Engineer: What is the target?

Analyst: A Tox-ART-HYD1 domain-containing protein from Blattoidea, possibly just one domain of it. The site spans a helix, neighbouring strands and a loop. Every structure and binding change here comes from a computational model, not from measurement.

Engineer: The target sequence is MVMLYHYTSSDGCFGIISEGFIRSSKDTTRDAMLGQGVYLTSPPPWTDGKKIVMNNWDGQSESVFLDKLDHINYFIAFDSRYLHFVRKASGPRDVWMVPYDIDLDKVPHSIHMRGSNVTVAESLGYL

The starting 65-residue minibinder is DEYDESDKDFLIEFIKDFIKYIKDNGSGSPLSKKEFEELMSEVPGMSEEELFKVLKELIRIIKKR

A model of the two together, with the target as the first chain:
Amino acid sequence: MVMLYHYTSSDGCFGIISEGFIRSSKDTTRDAMLGQGVYLTSPPPWTDGKKIVMNNWDGQSESVFLDKLDHINYFIAFDSRYLHFVRKASGPRDVWMVPYDIDLDKVPHSIHMRGSNVTVAESLGYL
Amino acid sequence: DEYDESDKDFLIEFIKDFIKYIKDNGSGSPLSKKEFEELMSEVPGMSEEELFKVLKELIRIIKKR
């Protein structure tokens, strides 16, 4: 069992809550190593934020790091056992992917603010 | 259950931002401007139990649109 995280901004988080889905990335330039899908990572939320940013935005300078910190303020946590067809990329980056939009009404999850012990949402119907 | 005071402050901030998000996006909002303002003013004084009740209702509202 591996815990996997989708890190996001506040607007991203509220949009995900509103729609009930995490939509697939179609960007093939930097983050689409495994093709079209929802990208996840295993570094937990107590990981140094610079390490999370550098893992998620490979090749970025330190000055871009500060601009990306807002993009890891929130995360959705998953138990990989409930993510069908999840794949891990080979190589130095911690990159995982599912080849579909994640329907939050069908997959056990929890939603959190990074730096807090408080769970702000979870999948009550799946637990 | 007891929460750390800093954890309660994070929850308050999240709820305030969530209320603003719902108000700003407008779509399917069940609350009047007065109701948003009243809720926003009340949130900092709520207990942890009350905060989680508010949060659950906000999530229900946004999902039911």
């Amino acid at each position: 069992m591996v815990m996997l995280y989708h890190y996001t901004s506040s607007d991203g988080c509220f949009g995900i809550i509103s729609e009930g889905f995490i939509r697939s990335s179609k960007d093939t330039t930097r983050d689409a190593m495994l093709g079209q899908g929802v990208y996840l990572t295993s570094p937990p939320p107590w990981t140094d934020g610079k390490k999370i940013v550098m893992n998620n935005w490979d090749g970025q300078s330190e000055s871009v790091f500060l601009d990306k910190l807002d993009h890891i303020n929130y995360f959705i946590a998953f138990d990989s056992r409930y993510l069908h067809f999840v794949r891990k990329a080979s190589g130095p980056r911690d990159v995982w992917m599912v080849p579909y939009d994640i329907d939050l009404d069908k997959v056990p999850h929890s939603i959190h603010m990074r730096g807090s012990n408080v769970t702000v949402a979870e999948s009550l119907g799946y637990l | 259950d007891e929460y750390d005071e800093s954890d309660k402050d994070f929850l308050i901030e999240f709820i305030k931002d969530f209320i603003k998000y719902i108000k700003d996006n407008g779509s399917g909002s069940p609350l009047s401007k007065k109701e948003f303002e009243e809720l926003m003013s009340e949130v900092p004084g709520m207990s942890e139990e009350e905060l989680f009740k508010v949060l659950k209702e906000l999530i229900r509202i946004i999902k039911k649109r």

The first trial changes the binder's Asp7 to Leu. In helix 1, Asp7 touches target Asn117 and Val118 and hydrogen-bonds to the Asn117 backbone. How would that change engagement?

Analyst: It weakens predicted engagement, and no reliable pose emerges. Leucine cannot make that hydrogen bond, which may matter in this starting arrangement.

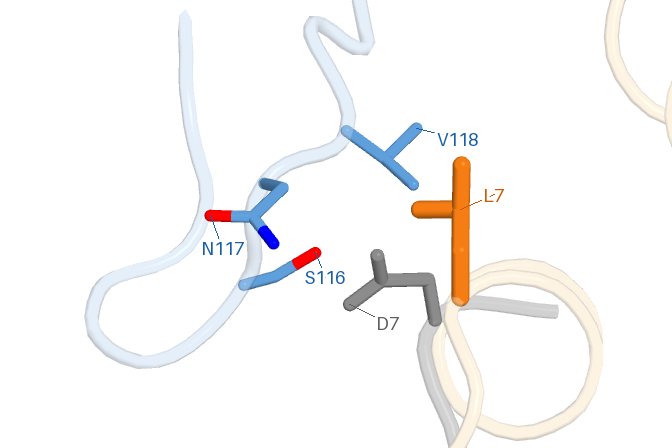
Asp7 to Leu, overlaid on the earlier pose near target Asn117 and Val118, with the old side chain gray, the new one orange and target residues blue. In every panel, a dashed line is a polar contact in that particular model; the text follows the consensus of the predictions, so the two can differ.

Engineer: Binder Phe14, in helix 1, lies against the target's own Phe14, Tyr74 and Val120. How would you classify Phe14 to Ile?

Analyst: Strongly affinity-enhancing in the model, so it carries forward. Ile14 meets target Met113, Val118 and Val120. Binder Glu13 now reaches Met113, and binder Asp17 touches Ser10 and hydrogen-bonds to Tyr74, while binder Asp7 leaves Asn117. The smaller side chain probably lets the helix settle differently.

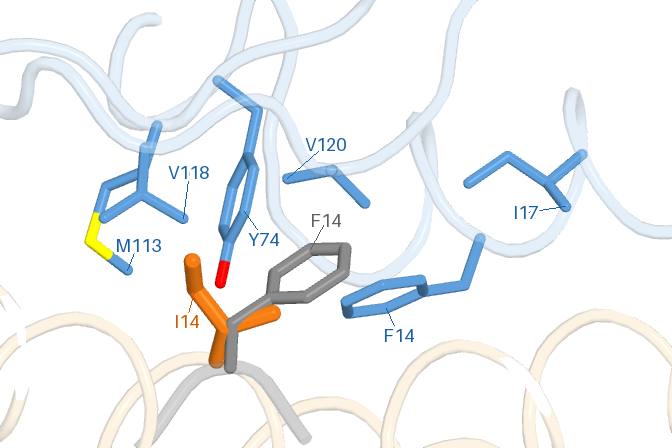
Phe14 to Ile, with target Met113, Val118 and Val120.

Engineer: Now Asp7 to Val with Phe18 to Met, both in helix 1. They touch target Val118 and Phe14, respectively. Stronger binder, weaker binder or no change?

Analyst: A stronger predicted binder, and both mutations stay. Val7 only grazes target Asn117 and Val118, while Met18 keeps the Phe14 contact. Flexible methionine may fit that ring better, but neither mutation can be credited alone.

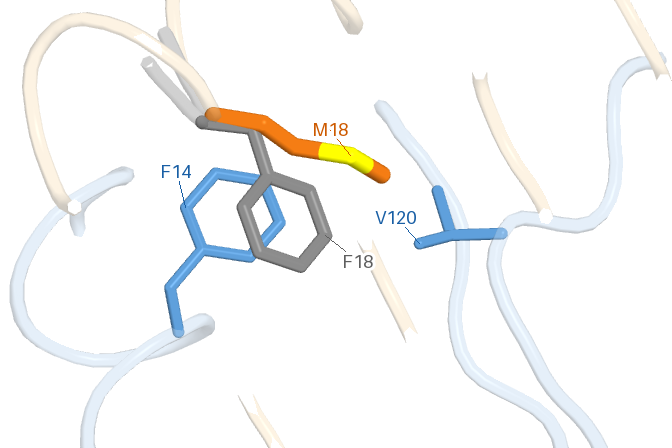
Phe18 to Met, with target Phe14 and Val120.

Engineer: What's the verdict on Met18 to Tyr, at that same contact with target Phe14?

Analyst: Very unfavourable, with much weaker predicted binding and no dependable pose, so Met18 stays. Phenylalanine was accommodated here, which suggests the hydroxyl is the problem.

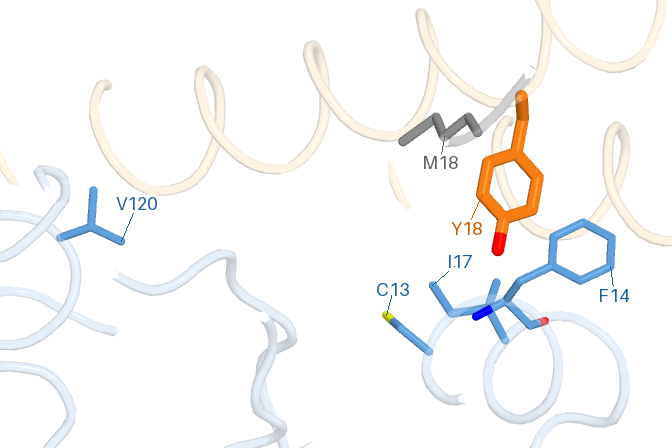
Met18 to Tyr, with target Phe14, Ile17 and Val120.

Engineer: Binder Ile59, in helix 3, rests on target Val120. Is Ile59 to Leu expected to enhance or reduce affinity?

Analyst: Expected to do neither, so Ile59 remains. Leu59 touches target Ile17 instead, apparently trading one hydrophobic contact for another.

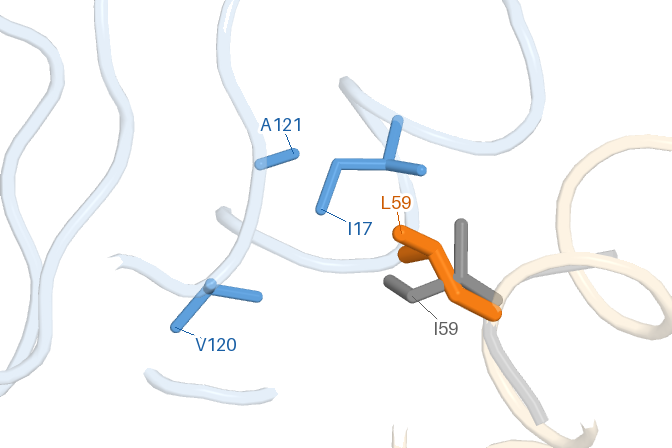
Ile59 to Leu, with target Ile17 and Val120.

Engineer: Binder Asp17 touches target Ser10, Phe14 and Tyr74, hydrogen-bonding to the tyrosine. The terminal Arg65 brushes target Ser18. With Asp17 to Ser and Arg65 to Tyr, do we lose affinity?

Analyst: Yes, predicted affinity falls sharply, and the model cannot place the binder with confidence. Serine may be too short to reach Tyr74, though Tyr65 could contribute. Both are dropped.

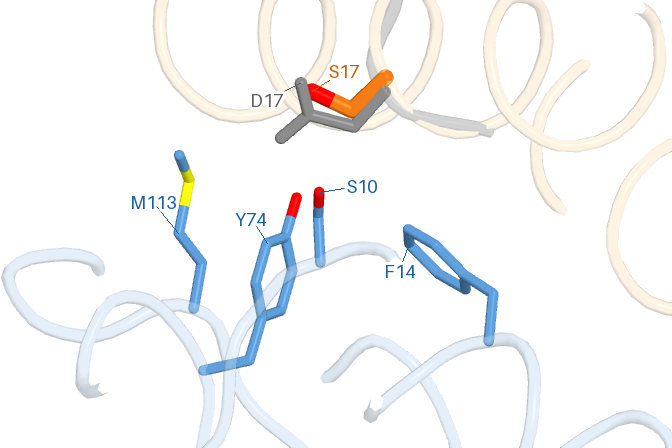
Asp17 to Ser, overlaid on the earlier pose near target Ser10, Phe14 and Tyr74.

Engineer: Binder Glu13 lies against target Met113, and Ile59 against Val120. How would Glu13 to Ala with Ile59 to His change engagement?

Analyst: It greatly weakens modelled engagement, leaving the pose uncertain, so neither stays. Alanine offers Met113 less surface, and histidine brings a polar ring to a hydrophobic patch. Either could be responsible.

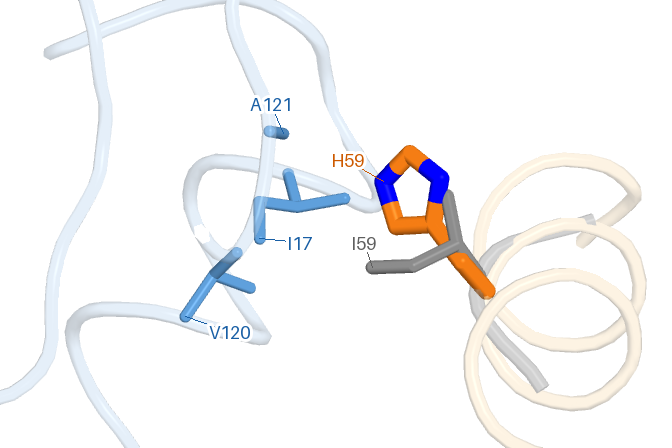
Ile59 to His, overlaid on the earlier pose near target Ile17 and Val120.

Engineer: Binder Phe10, in helix 1, touches target Gly115 and Ser116, while Arg65 skims Ser18. How do you classify Phe10 to Asp with Arg65 to Lys?

Analyst: Affinity-enhancing by prediction, making this the best design so far. Asp10 contacts target Met113 and Ser116 and hydrogen-bonds to the serine, while Lys65 remains marginal. That polar partner for the loop is a plausible explanation, though it isn't tested alone.

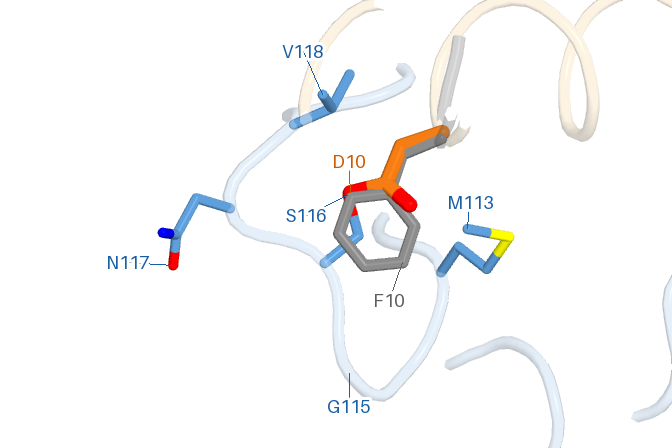
Phe10 to Asp, with target Met113, Gly115 and Ser116.

Engineer: Binder Met18 sits on target Phe14, and Ile59 now on Ile17. Where does Met18 to His with Ile59 to Leu fall: stronger, weaker or unchanged?

Analyst: A far weaker predicted binder, without a trustworthy pose, so both are discarded. Leu59 alone was neutral earlier, which points toward His18. Like tyrosine, it puts polar atoms at a hydrophobic contact.

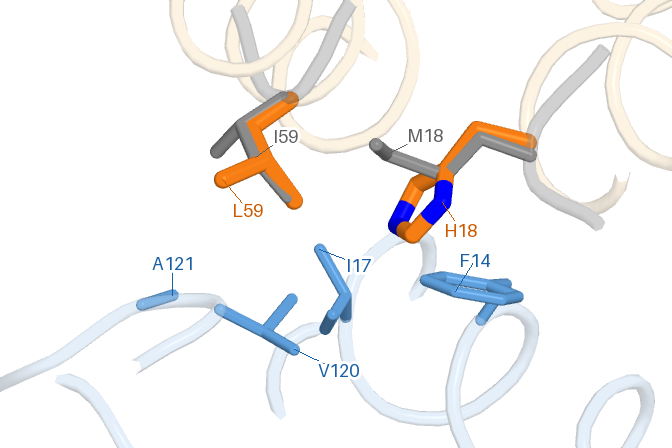
Met18 to His and Ile59 to Leu, overlaid on the earlier pose near target Phe14, Ile17 and Val120.

Engineer: What's the verdict on Met18 to Ile with Phe52 to Trp? Met18 contacts target Phe14, and Phe52, in helix 3, hardly reaches Val118.

Analyst: Neutral, with predicted binding about the same, so neither is adopted. Ile18 keeps the Phe14 contact and Trp52 leans on Val118, but binder Ile62 loses target Ser18. Those changes may cancel.

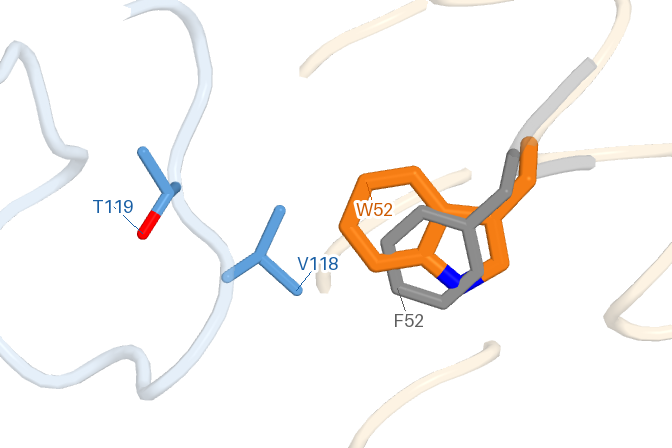
Phe52 to Trp, with target Val118 and Thr119.

Engineer: Binder Ile14 meets target Met113, Val118 and Val120, and Ile59 meets Ile17. Is Ile14 to Leu with Ile59 to Gly expected to enhance or reduce affinity?

Analyst: Expected to reduce it, so both isoleucines stay. Leu14 gains target Phe14 and Tyr74 but loses Val118. The Gly59 backbone hydrogen-bonds to target Tyr126, and binder Asp10 and Met18 pick up Val118 and Leu124. However, binder Asp24 approaches the like-charged target Asp11. Repulsion and lost side-chain packing may outweigh the additions.

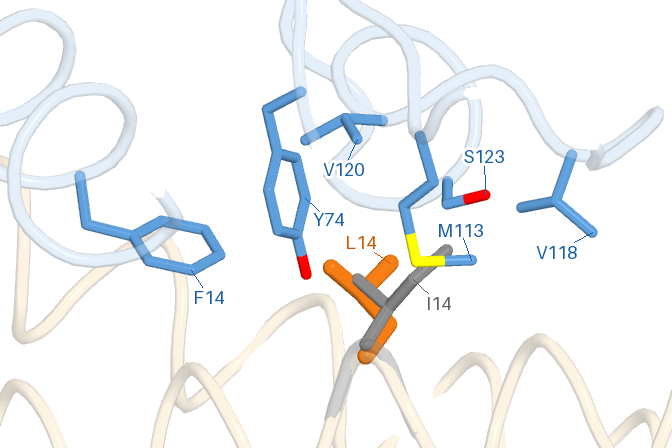
Ile14 to Leu, with target Phe14, Tyr74, Met113, Val118 and Val120.

Engineer: Binder Tyr21, in helix 1, covers target Phe14 and Gly15. If we change Tyr21 to Phe, do we lose affinity?

Analyst: No, predicted affinity is roughly kept, and Tyr21 stays. Phe21 holds both contacts and adds target Ser18, so the hydroxyl seems dispensable.

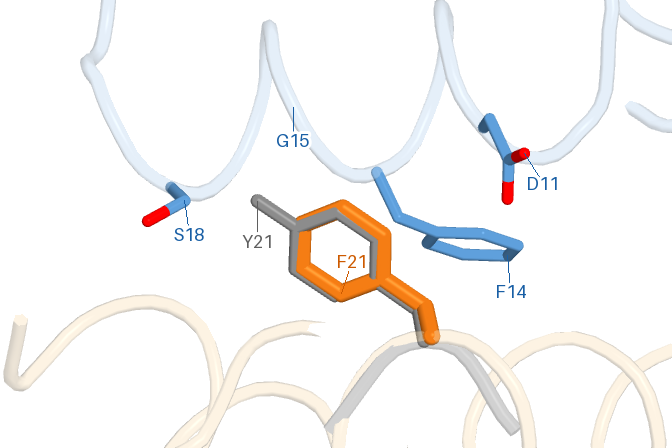
Tyr21 to Phe, with target Phe14, Gly15 and Ser18.

Engineer: Binder Leu11, in helix 1, rests on target Val118, and Ile14 on Met113, Val118 and Val120. What do Leu11 to Val and Ile14 to Tyr do to engagement?

Analyst: They weaken it in the model and are set aside. Tyr14 adds target Tyr74 and hydrogen-bonds to the Met113 and Val118 backbones. Binder Val7 and Asp10 gain Val118, but Val11 nearly loses it. The added contacts don't explain the decline; shortening Leu11 or restoring a bulky ring might.

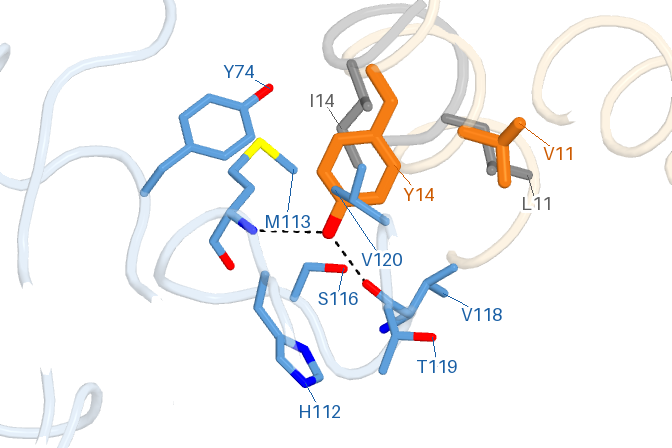
Leu11 to Val and Ile14 to Tyr, with target Tyr74, Met113, Val118 and Val120.

Engineer: Binder Asp10 touches target Met113 and hydrogen-bonds to Ser116, while Tyr21 covers Phe14 and Gly15. How would you classify Asp10 to Leu with Tyr21 to Trp?

Analyst: Affinity-reducing, the model says, so neither is kept. Trp21 spreads onto target Asp11 and Ser18, but Leu10 only brushes Met113, Ser116 and Val118. The lost hydrogen bond is a likely cost, though tryptophan may share the blame.

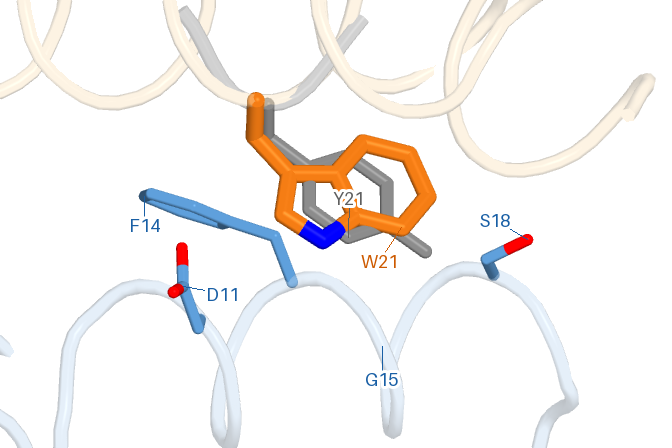
Tyr21 to Trp, with target Asp11, Phe14, Gly15 and Ser18.

Engineer: Binder Leu55, in helix 3, now scarcely reaches target Val118 and Val120, and Lys65 grazes Ser18. With Leu55 to Met and Lys65 to Met, is it stronger, weaker or unchanged?

Analyst: A stronger predicted binder, and both carry forward. Met55 settles onto both valines, and binder Ile59 shifts from target Ile17 to Val120. Met65 stays peripheral, so the longer reach at 55 is the likelier cause, though it isn't isolated.

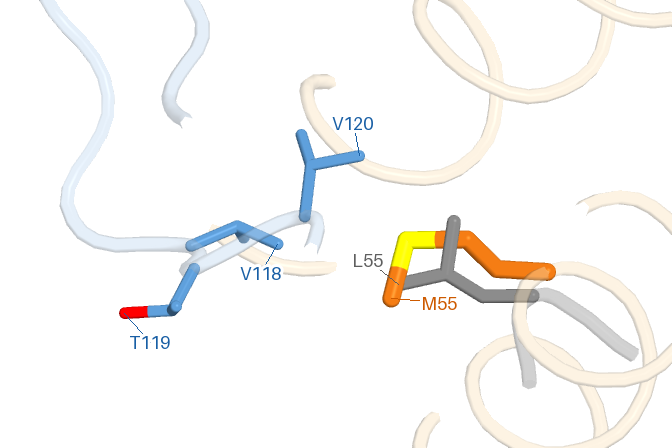
Leu55 to Met, with target Val118 and Val120.

Engineer: What's the verdict on Tyr21 to Phe with Asp24 to Lys? Tyr21 covers target Phe14 and Gly15, while Asp24, in helix 1, has no lasting target contact.

Analyst: Neutral, with little change in predicted binding, so neither is retained. Lys24 forms a salt bridge with target Asp11 and Phe21 adds Ser18, but binder Asp17 loses target Phe14. A salt bridge at the rim may gain little against competing water.

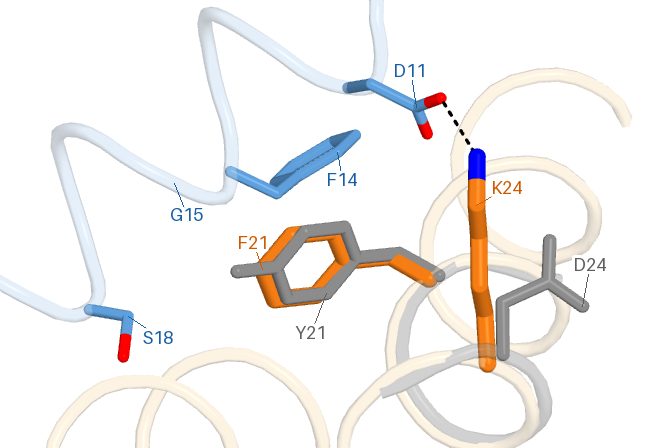
Tyr21 to Phe and Asp24 to Lys, with target Asp11, Phe14, Gly15 and Ser18.

Engineer: Which design is best overall?

Analyst: The one carrying Val7, Asp10, Ile14, Met18, Met55 and Met65. It has a confidently modelled interface and is predicted to bind far better than the start.

Its sequence is DEYDESVKDDLIEIIKDMIKYIKDNGSGSPLSKKEFEELMSEVPGMSEEELFKVMKELIRIIKKM

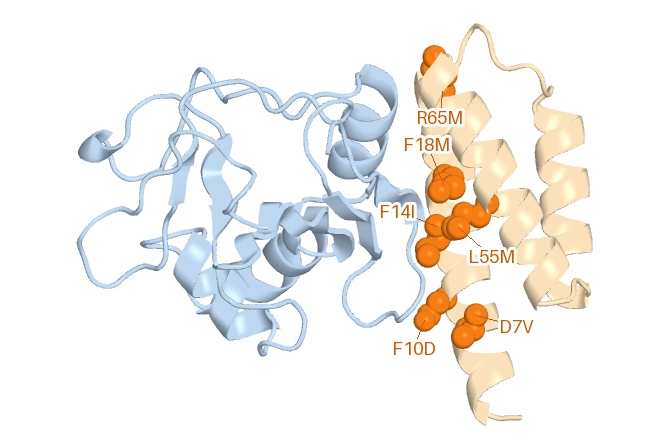
The final complex, with the target pale blue, the binder pale orange and side chains that differ from the start as orange spheres.

Engineer: So what does this target want from a binder?

Analyst: The predictions favour aliphatic side chains over target Met113, Val118 and Val120, supplied by binder Leu11, Ile14, Met55 and Ile59. Ile14 has the clearest single-mutation support. Target Phe14 suits a nonpolar residue at binder position 18 and tyrosine or phenylalanine at 21. Binder Ile62 and Lys63 cover target Ile17, with the Ile62 backbone hydrogen-bonding to Ser18.

Around that core, they favour binder Asp10 and Asp17 as hydrogen-bond partners for target Ser116 and Tyr74, with Glu13 against Met113. They argue against polar rings at binder position 18 and bulky aromatics at 14 and, less certainly, against histidine or glycine at 59 or shortening 11, 13 and 17. Extra contacts alone don't reliably improve predicted binding.